Point mutations in an antibody Fv modelled against a C40 family peptidase

The target was a C40 family peptidase from Actinomycetes, possibly a single domain of a longer protein.

Target sequence: MRENKVRDSLSVAKNQKGDPYVYGAAGPNRFDCSGLTQFSYGRAGLYLPRTSDAQYRYVRHIDKSNIRRGDLMFFLNSGGVYHVGIFVGRNNGDAYILHASRPGTVVHRERVWTSQWRAGTLRRR

Starting Fv: VH: DVKLQESGGGSVKLGGSLKLSCVVSGFTSNFPDPSWVRQTPEKRLELVAVIIPVLGYDYYPDNVKGRFTISRDNAENTLYLQMSSLKSEDTALYYCARTGPTSSALRYWGQGTSVTVSS VL: DIQLTQSPASLAVSLGQRATISCRASQSVNLAKLIALHWYQHKPGQPPKLLIKYAKKLVSGVPARFSGSGSGTDFTLNIHPVEEEDTATYYCQHDYHFTLTFGGGTKLEIK

In silico complex, binder last:
């Protein structure tokens, strides 16, 4: 049941491809990074708090090797969590993310640009 | 009205250092990706450095990586470029540039500050 | 990385005629339906000026005689009719990844 909701969250997020990045937005057709994750999970019946930092504190942390499609990728620097997106799989060893990345772009999939991220999930143990 | 003003250019010897500044005025909200772009004597435009704040990432092309550092002071609306180990090929007109609020294209440019590297 | 190849390197066009400038990317620059390719005009003694964003969107204040087309890897800037003030070098640029890469430029001269 929870497994299905995490898969459904990814499906909702995929339907948002092409929607603009707008700082502070959380749907239904404009998003920032944590707004996309909150909206997508919310539509699938899973709660996430509004900000990427709060989402990081809320979810269960897992090893990167255990991340599965629909789980969350959290990006950190010395100031804390600055970005979040949805893991969509690997291709030739490279992790791929679905996210609302930055102003002037749209919700899209791309290869992850850094190894400085941590995995989080709402899947049960 | 958005205005960008570069400063700190000048003549410097091979292997020297120079710090460029760019002050932004007129538009003070969050701005996505400030950058330094240079025009070479051959009239080519080259990215020198960019900050992508939402990704916590600074990018440098290989020919300046390790020698140049981009930084910013949000309180002063100032972008910096610290240049070290300067080479003759770094001689150029250096522009600061930034995107507009809703676009990733480089909408706003300063007038440039000239850097000459001589032996 | 994605390389941008512009052609021709230079062209001379009679006043009132059409100038056509090509930009080819080594890989697609599409972000879903958004096209991460932009065009700039650079006149001597001035900073570069953004003309067209996202391959086709004319920037406010730019004359309608400028237009852009293309998707994926092949892009075109058209100027019709060409006017005296259009003497400049024109650059394409992508921001598909974090790398802001410019094409080599196309110098336009008015006969």

The site centred on the target loop running from S101 to V106, flanked by the strand residues Y82, H83 and H108 and by W113 in another loop. Binder residues are labelled VH or VL, with sequential numbering along each chain in place of an antibody scheme. All structures and mutation effects described here were computed, not measured.

In the starting model, VH D33 formed a salt bridge with target R102, and VH L55 lay against target H83, S101 and W113. VH Y57 and VL F98 also met W113, while VL L31, L34 and Y54 lined the target stretch from G104 to H108. Each trial was made from, and compared with, the running best, which was initially the starting Fv.

Trial 1. VL L34N replaced a CDR-L1 leucine that rested against target T105 and V106. The mutation was predicted to be deleterious and was dropped. The variant could not be placed on the target with confidence, so its contacts were unknown. Asparagine is similar in size to leucine but polar, and probably suited the methyl groups of threonine and valine less well.

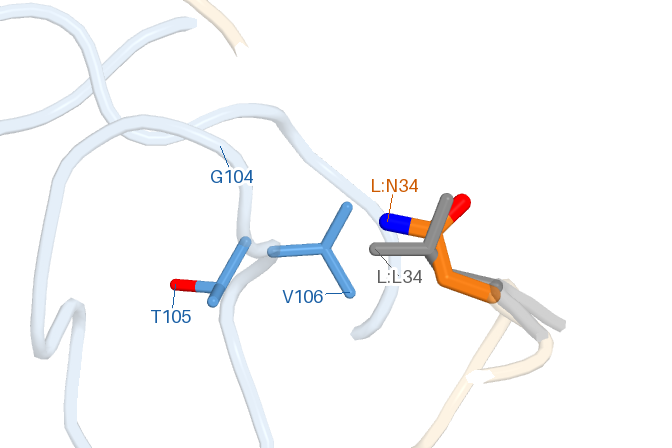
VL L34N overlaid on the earlier design's pose near target G104, T105 and V106, with the old side chain in gray, the new one in orange and target residues in blue. In every panel, a dashed line is a polar contact in that particular model; some don't hold up in repeat predictions, and the text doesn't count them.

Trial 2. VH V54L lengthened a CDR-H2 side chain that lay against target R102. The variant was predicted to bind far better and became the running best. The leucine kept that contact and also reached target Y21 and P103. Elsewhere, VH L55 gained a backbone hydrogen bond to target W113 and VL F98 met target E110, while VL D95 lost its backbone hydrogen bond to R102. The extra carbon probably let the side chain cover more of the nonpolar surface offered by the rings and the arginine stem.

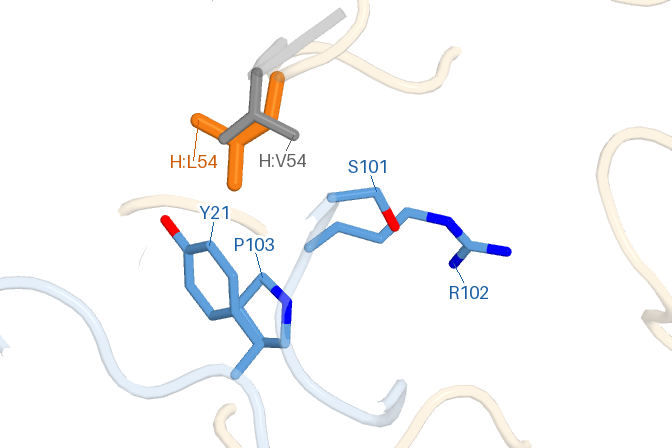
VH V54L beside target Y21, S101, R102 and P103.

Trial 3. VH L54D put an acid in place of the new leucine, which touched target Y21, R102 and P103. This was expected to hurt greatly, and leucine was retained. The aspartate hydrogen-bonded to Y21 and stayed against R102, but formed no salt bridge and left P103. VH L55 also lost its backbone hydrogen bond to target W113. Despite the nearby positive charge, the position appeared to need nonpolar bulk more than an acid.

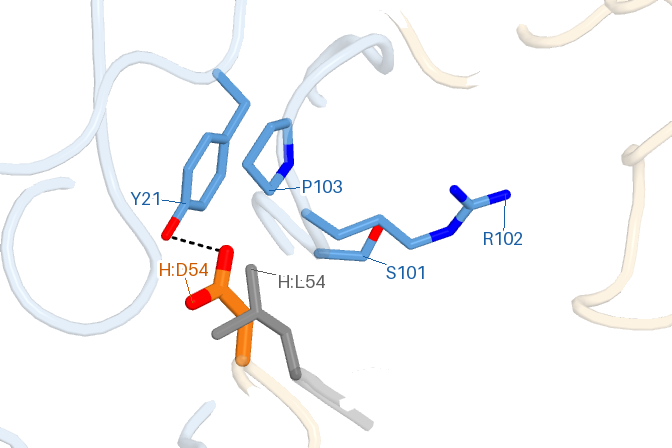
VH L54D beside target Y21, S101, R102 and P103.

Trial 4. VL H97R changed a CDR-L3 histidine that contacted and hydrogen-bonded to target E110 and made a backbone hydrogen bond to target R102. Predicted binding was worse, so the histidine stayed. The arginine only grazed target E110 and R111, and the hydrogen bonds were gone. It may have been too long to pair with the glutamate, or been repelled by R111.

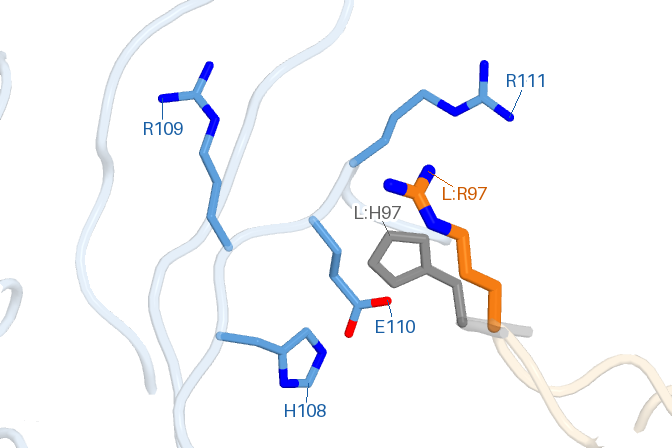
VL H97R beside target H108, R109, E110 and R111.

Trial 5. VH P101Y exchanged a CDR-H3 proline in marginal contact with target P103. The substitution was predicted to be deleterious and was not kept. Tyrosine made the same marginal contact, so the interface offered no explanation. One possibility was that proline's rigid backbone helped to shape the loop.

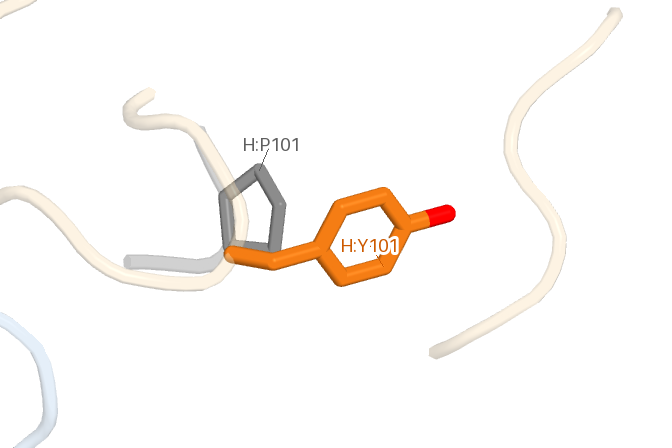
Close-up of VH P101Y, with no target residue near enough to be drawn.

Trial 6. VL Y54K altered the CDR-L2 tyrosine that hydrogen-bonded to the backbone of target G104. The variant was predicted to bind far worse and was discarded. No reliable model of the complex emerged. Lysine can donate hydrogen bonds, but a flexible, charged chain was probably a poor substitute for a hydroxyl held in position by a ring.

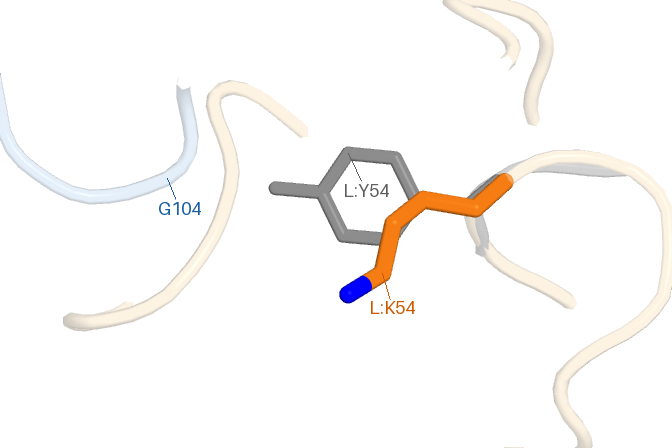
VL Y54K overlaid on the earlier design's pose near target G104.

Trial 7. VH I52G removed a CDR-H2 side chain that only brushed target R102. The change was expected to hurt severely, leaving the running best as it was. The variant's placement on the target was uncertain, and so small a contact hardly accounted for the effect. The isoleucine may have braced the loop carrying VH L54 and L55, whereas glycine would leave a cavity and a looser backbone.

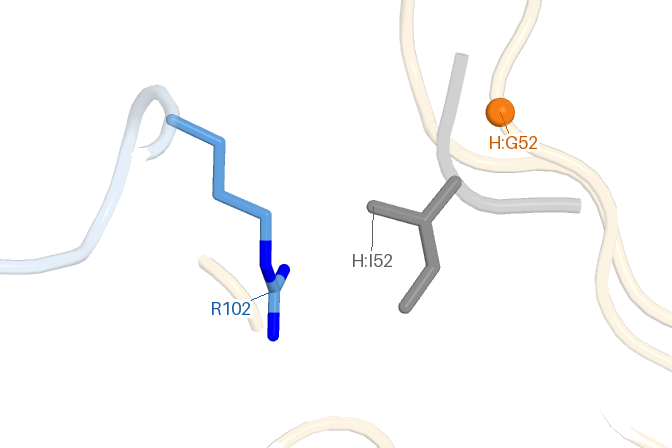
VH I52G overlaid on the earlier design's pose near target R102.

Trial 8. VL L34R placed a long, basic side chain where leucine met target T105 and V106. It was predicted to be deleterious and was set aside. The arginine still touched V106 but no longer T105. Together with the asparagine of trial 1, this suggested that the patch preferred a nonpolar partner to a polar or charged one.

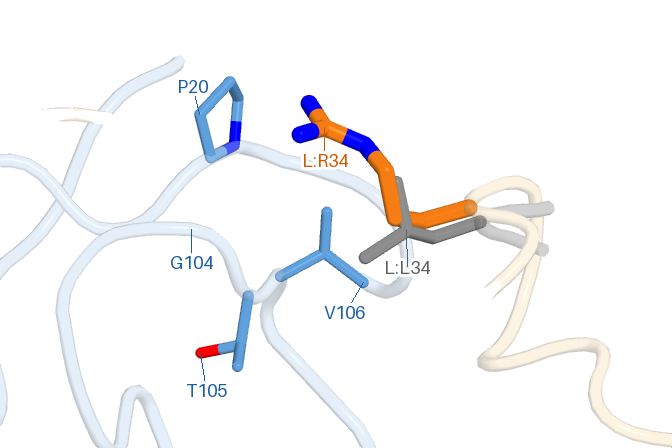
VL L34R beside target P20, G104, T105 and V106.

Trial 9. VL Y54N substituted a short amide for the tyrosine bonded to the target G104 backbone. The prediction was for worse binding, and tyrosine was kept. Asparagine made no consistent contact with the target. Although able to form hydrogen bonds, it was probably too short to span the gap.

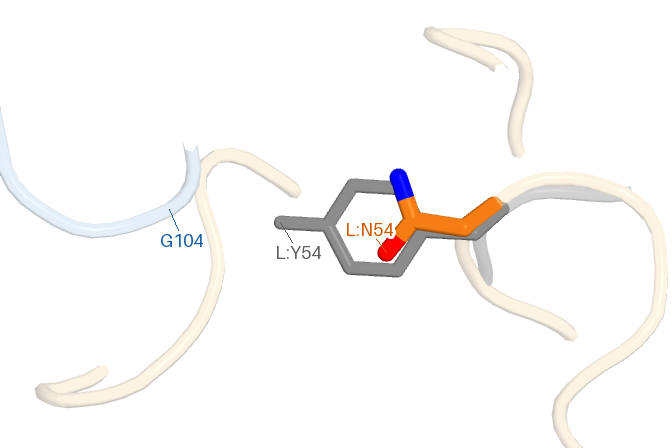
VL Y54N beside target G104.

Trial 10. VH S103I enlarged a CDR-H3 serine at the fringe of target P103 and G104. The mutation was predicted to be neutral and was not carried forward. Isoleucine touched only G104, and lightly. The added bulk seemed to find little target surface to cover.

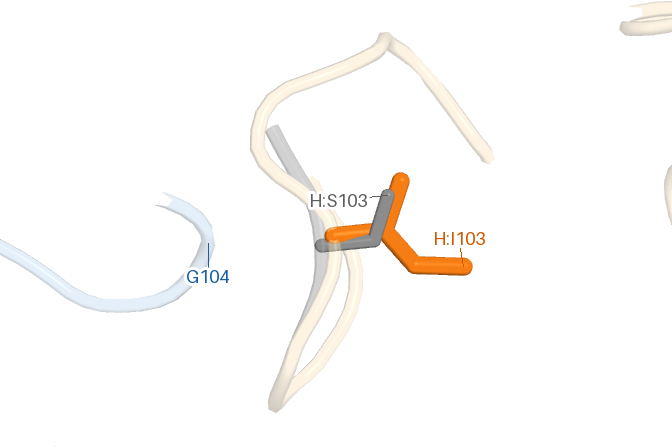
VH S103I beside target G104.

Trial 11. VL Y54W tested a larger aromatic residue in place of the tyrosine that hydrogen-bonded to the target G104 backbone. This was expected to hurt, and it was not adopted. Tryptophan skimmed G104 without forming the bond. The lysine, asparagine and tryptophan variants together implied that neither a donor nor a ring was enough, and that tyrosine's particular reach and hydroxyl geometry mattered.

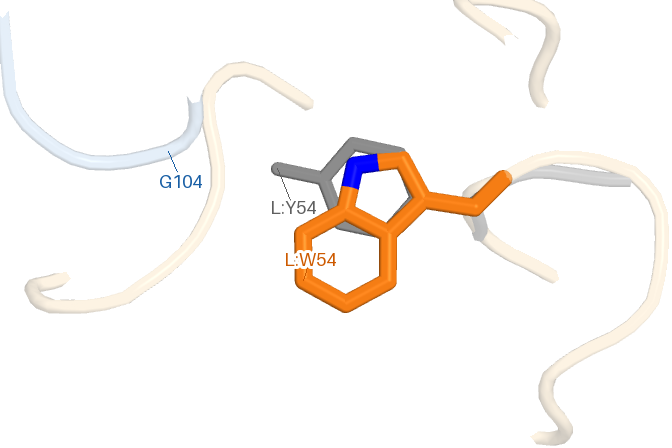
VL Y54W beside target G104.

Trial 12. VL L31G stripped the side chain from a CDR-L1 leucine that lay against target H108. Binding was predicted to be far worse, so the leucine remained. The prediction did not settle on a dependable arrangement of the complex. Lost cover of the histidine ring and greater loop flexibility could both have contributed.

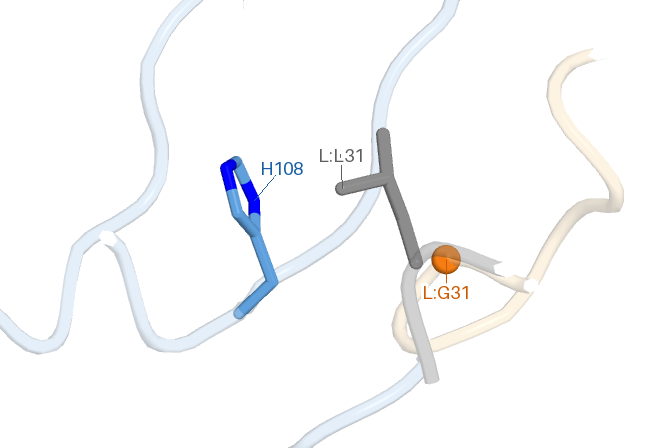
VL L31G overlaid on the earlier design's pose near target H108.

Trial 13. VH G56N added a side chain to a CDR-H2 glycine that made only glancing contact with target Y82. It was predicted to be beneficial, and VH V54L+G56N became the running best. The asparagine lay against Y82, and VH I52 now made firm contact with target R102. Asparagine tolerates many of the turn conformations that glycine adopts, so it may have added contact without straining the loop.

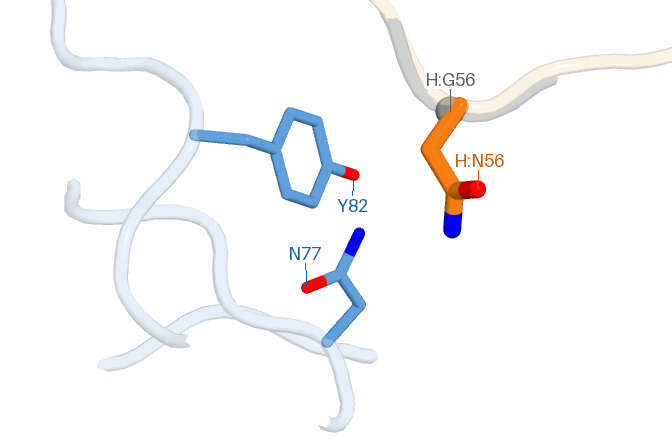
VH G56N beside target N77 and Y82.

Trial 14. VH S104I introduced a branched, nonpolar side chain at a CDR-H3 serine that contacted target G104. The mutation was expected to help and joined the running best. Isoleucine covered target T105 as well as G104. In addition, VL A32 met target K17, and VL H97 shifted its packing from target E110 to R111, to which it also hydrogen-bonded. Unlike isoleucine at VH position 103, this one reached new surface, which plausibly explained the gain, although the VL adjustments may have shared in it.

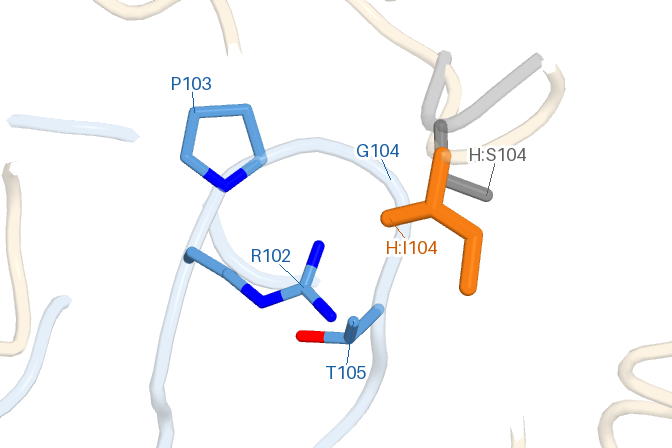
VH S104I beside target R102, P103, G104 and T105.

Trial 15. VL L100W enlarged a CDR-L3 leucine that had no persistent contact with the target. The variant was predicted to bind worse and was not retained. Tryptophan did not engage the target either, but the VL contacts gained in trial 14 disappeared: A32 left target K17, and H97 left target R111 to lie against E110 again. The effect was probably indirect, with the large ring displacing neighbouring loops.

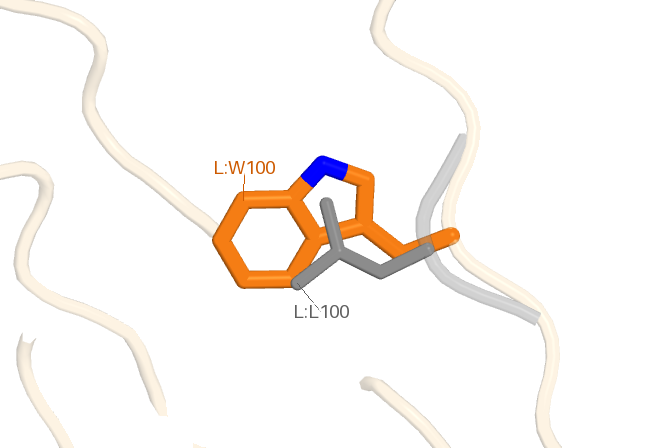
Close-up of VL L100W, with no target residue near enough to be drawn.

Trial 16. VH Y57V shortened a CDR-H2 tyrosine that rested on target W113. Its predicted effect was neutral, and the running best kept tyrosine. Valine maintained the W113 contact, although VL A32 lost touch with target K17. A modest nonpolar side chain appeared sufficient here.

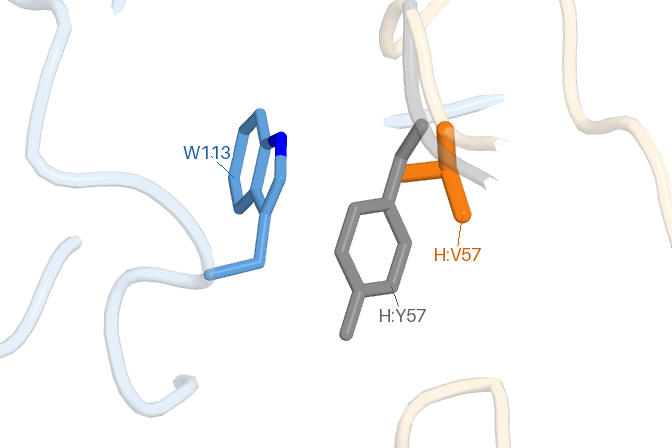
VH Y57V beside target W113.

Trial 17. VH L54D was repeated in the updated running best, where the leucine touched target R102 and P103. It was again predicted to be strongly deleterious and was dropped. Aspartate kept only the R102 contact. VH I104 and VL L31 both lost target T105, and VL H97 lay against target E110 but no longer hydrogen-bonded to it. The similar result in both backgrounds supported a need for nonpolar contact with P103.

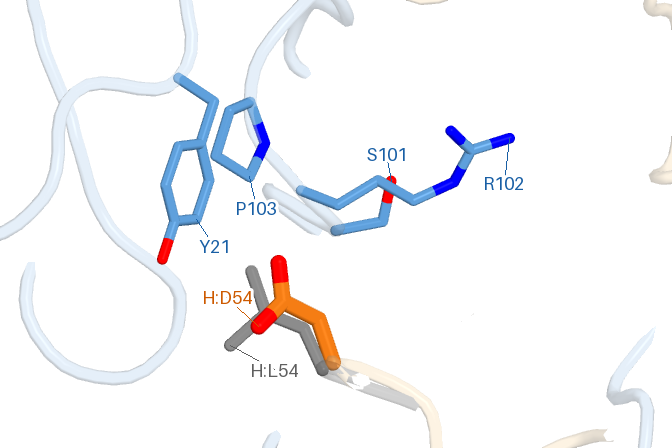
VH L54D beside target Y21, S101, R102 and P103.

The best design overall was VH V54L+G56N+S104I, with VL unchanged. It was predicted to bind far better than the starting Fv, and its interface was modelled with confidence.

Final Fv: VH: DVKLQESGGGSVKLGGSLKLSCVVSGFTSNFPDPSWVRQTPEKRLELVAVIIPLLNYDYYPDNVKGRFTISRDNAENTLYLQMSSLKSEDTALYYCARTGPTSIALRYWGQGTSVTVSS VL: DIQLTQSPASLAVSLGQRATISCRASQSVNLAKLIALHWYQHKPGQPPKLLIKYAKKLVSGVPARFSGSGSGTDFTLNIHPVEEEDTATYYCQHDYHFTLTFGGGTKLEIK

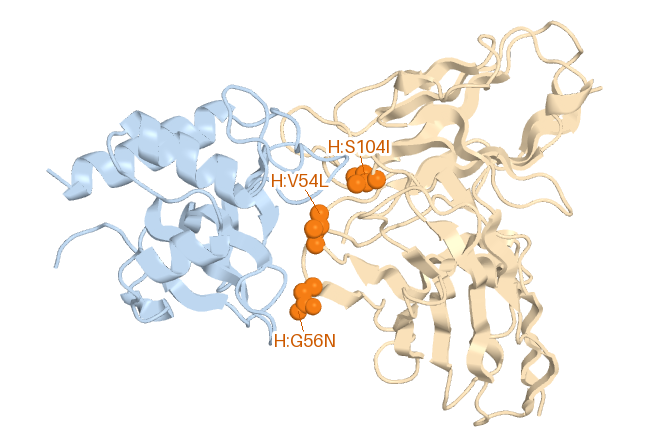
The whole final complex, with the target in pale blue, the binder in pale orange and side chains that differ from the start as orange spheres.

The predictions favored a binder that covered the target's S101 to V106 loop with aliphatic side chains: VH L54 on R102 and P103, VH I104 on G104 and T105, VL L34 on T105 and V106, and VL L31 on T105 and the nearby H108. They also favored isoleucine at VH 52 and asparagine at VH 56, against target Y82. The preferred polar partners were specific, with VL Y54 bonding to the target G104 backbone and VL H97 to target E110 and R111. The VH D33 salt bridge to target R102, the contacts of VH L55 and VL F98 with target W113, and that of VH F31 with target Y23 were part of the final model but were never tested by mutation. VH 57 accepted valine and VH 103 accepted isoleucine, without gain. The predictions argued against an acid at VH 54, polar or charged residues at VL 34, glycine at VH 52 or VL 31, arginine at VL 97, any of the tested replacements for VL Y54, and large aromatic residues at VH 101 or VL 100, where they added no target contact.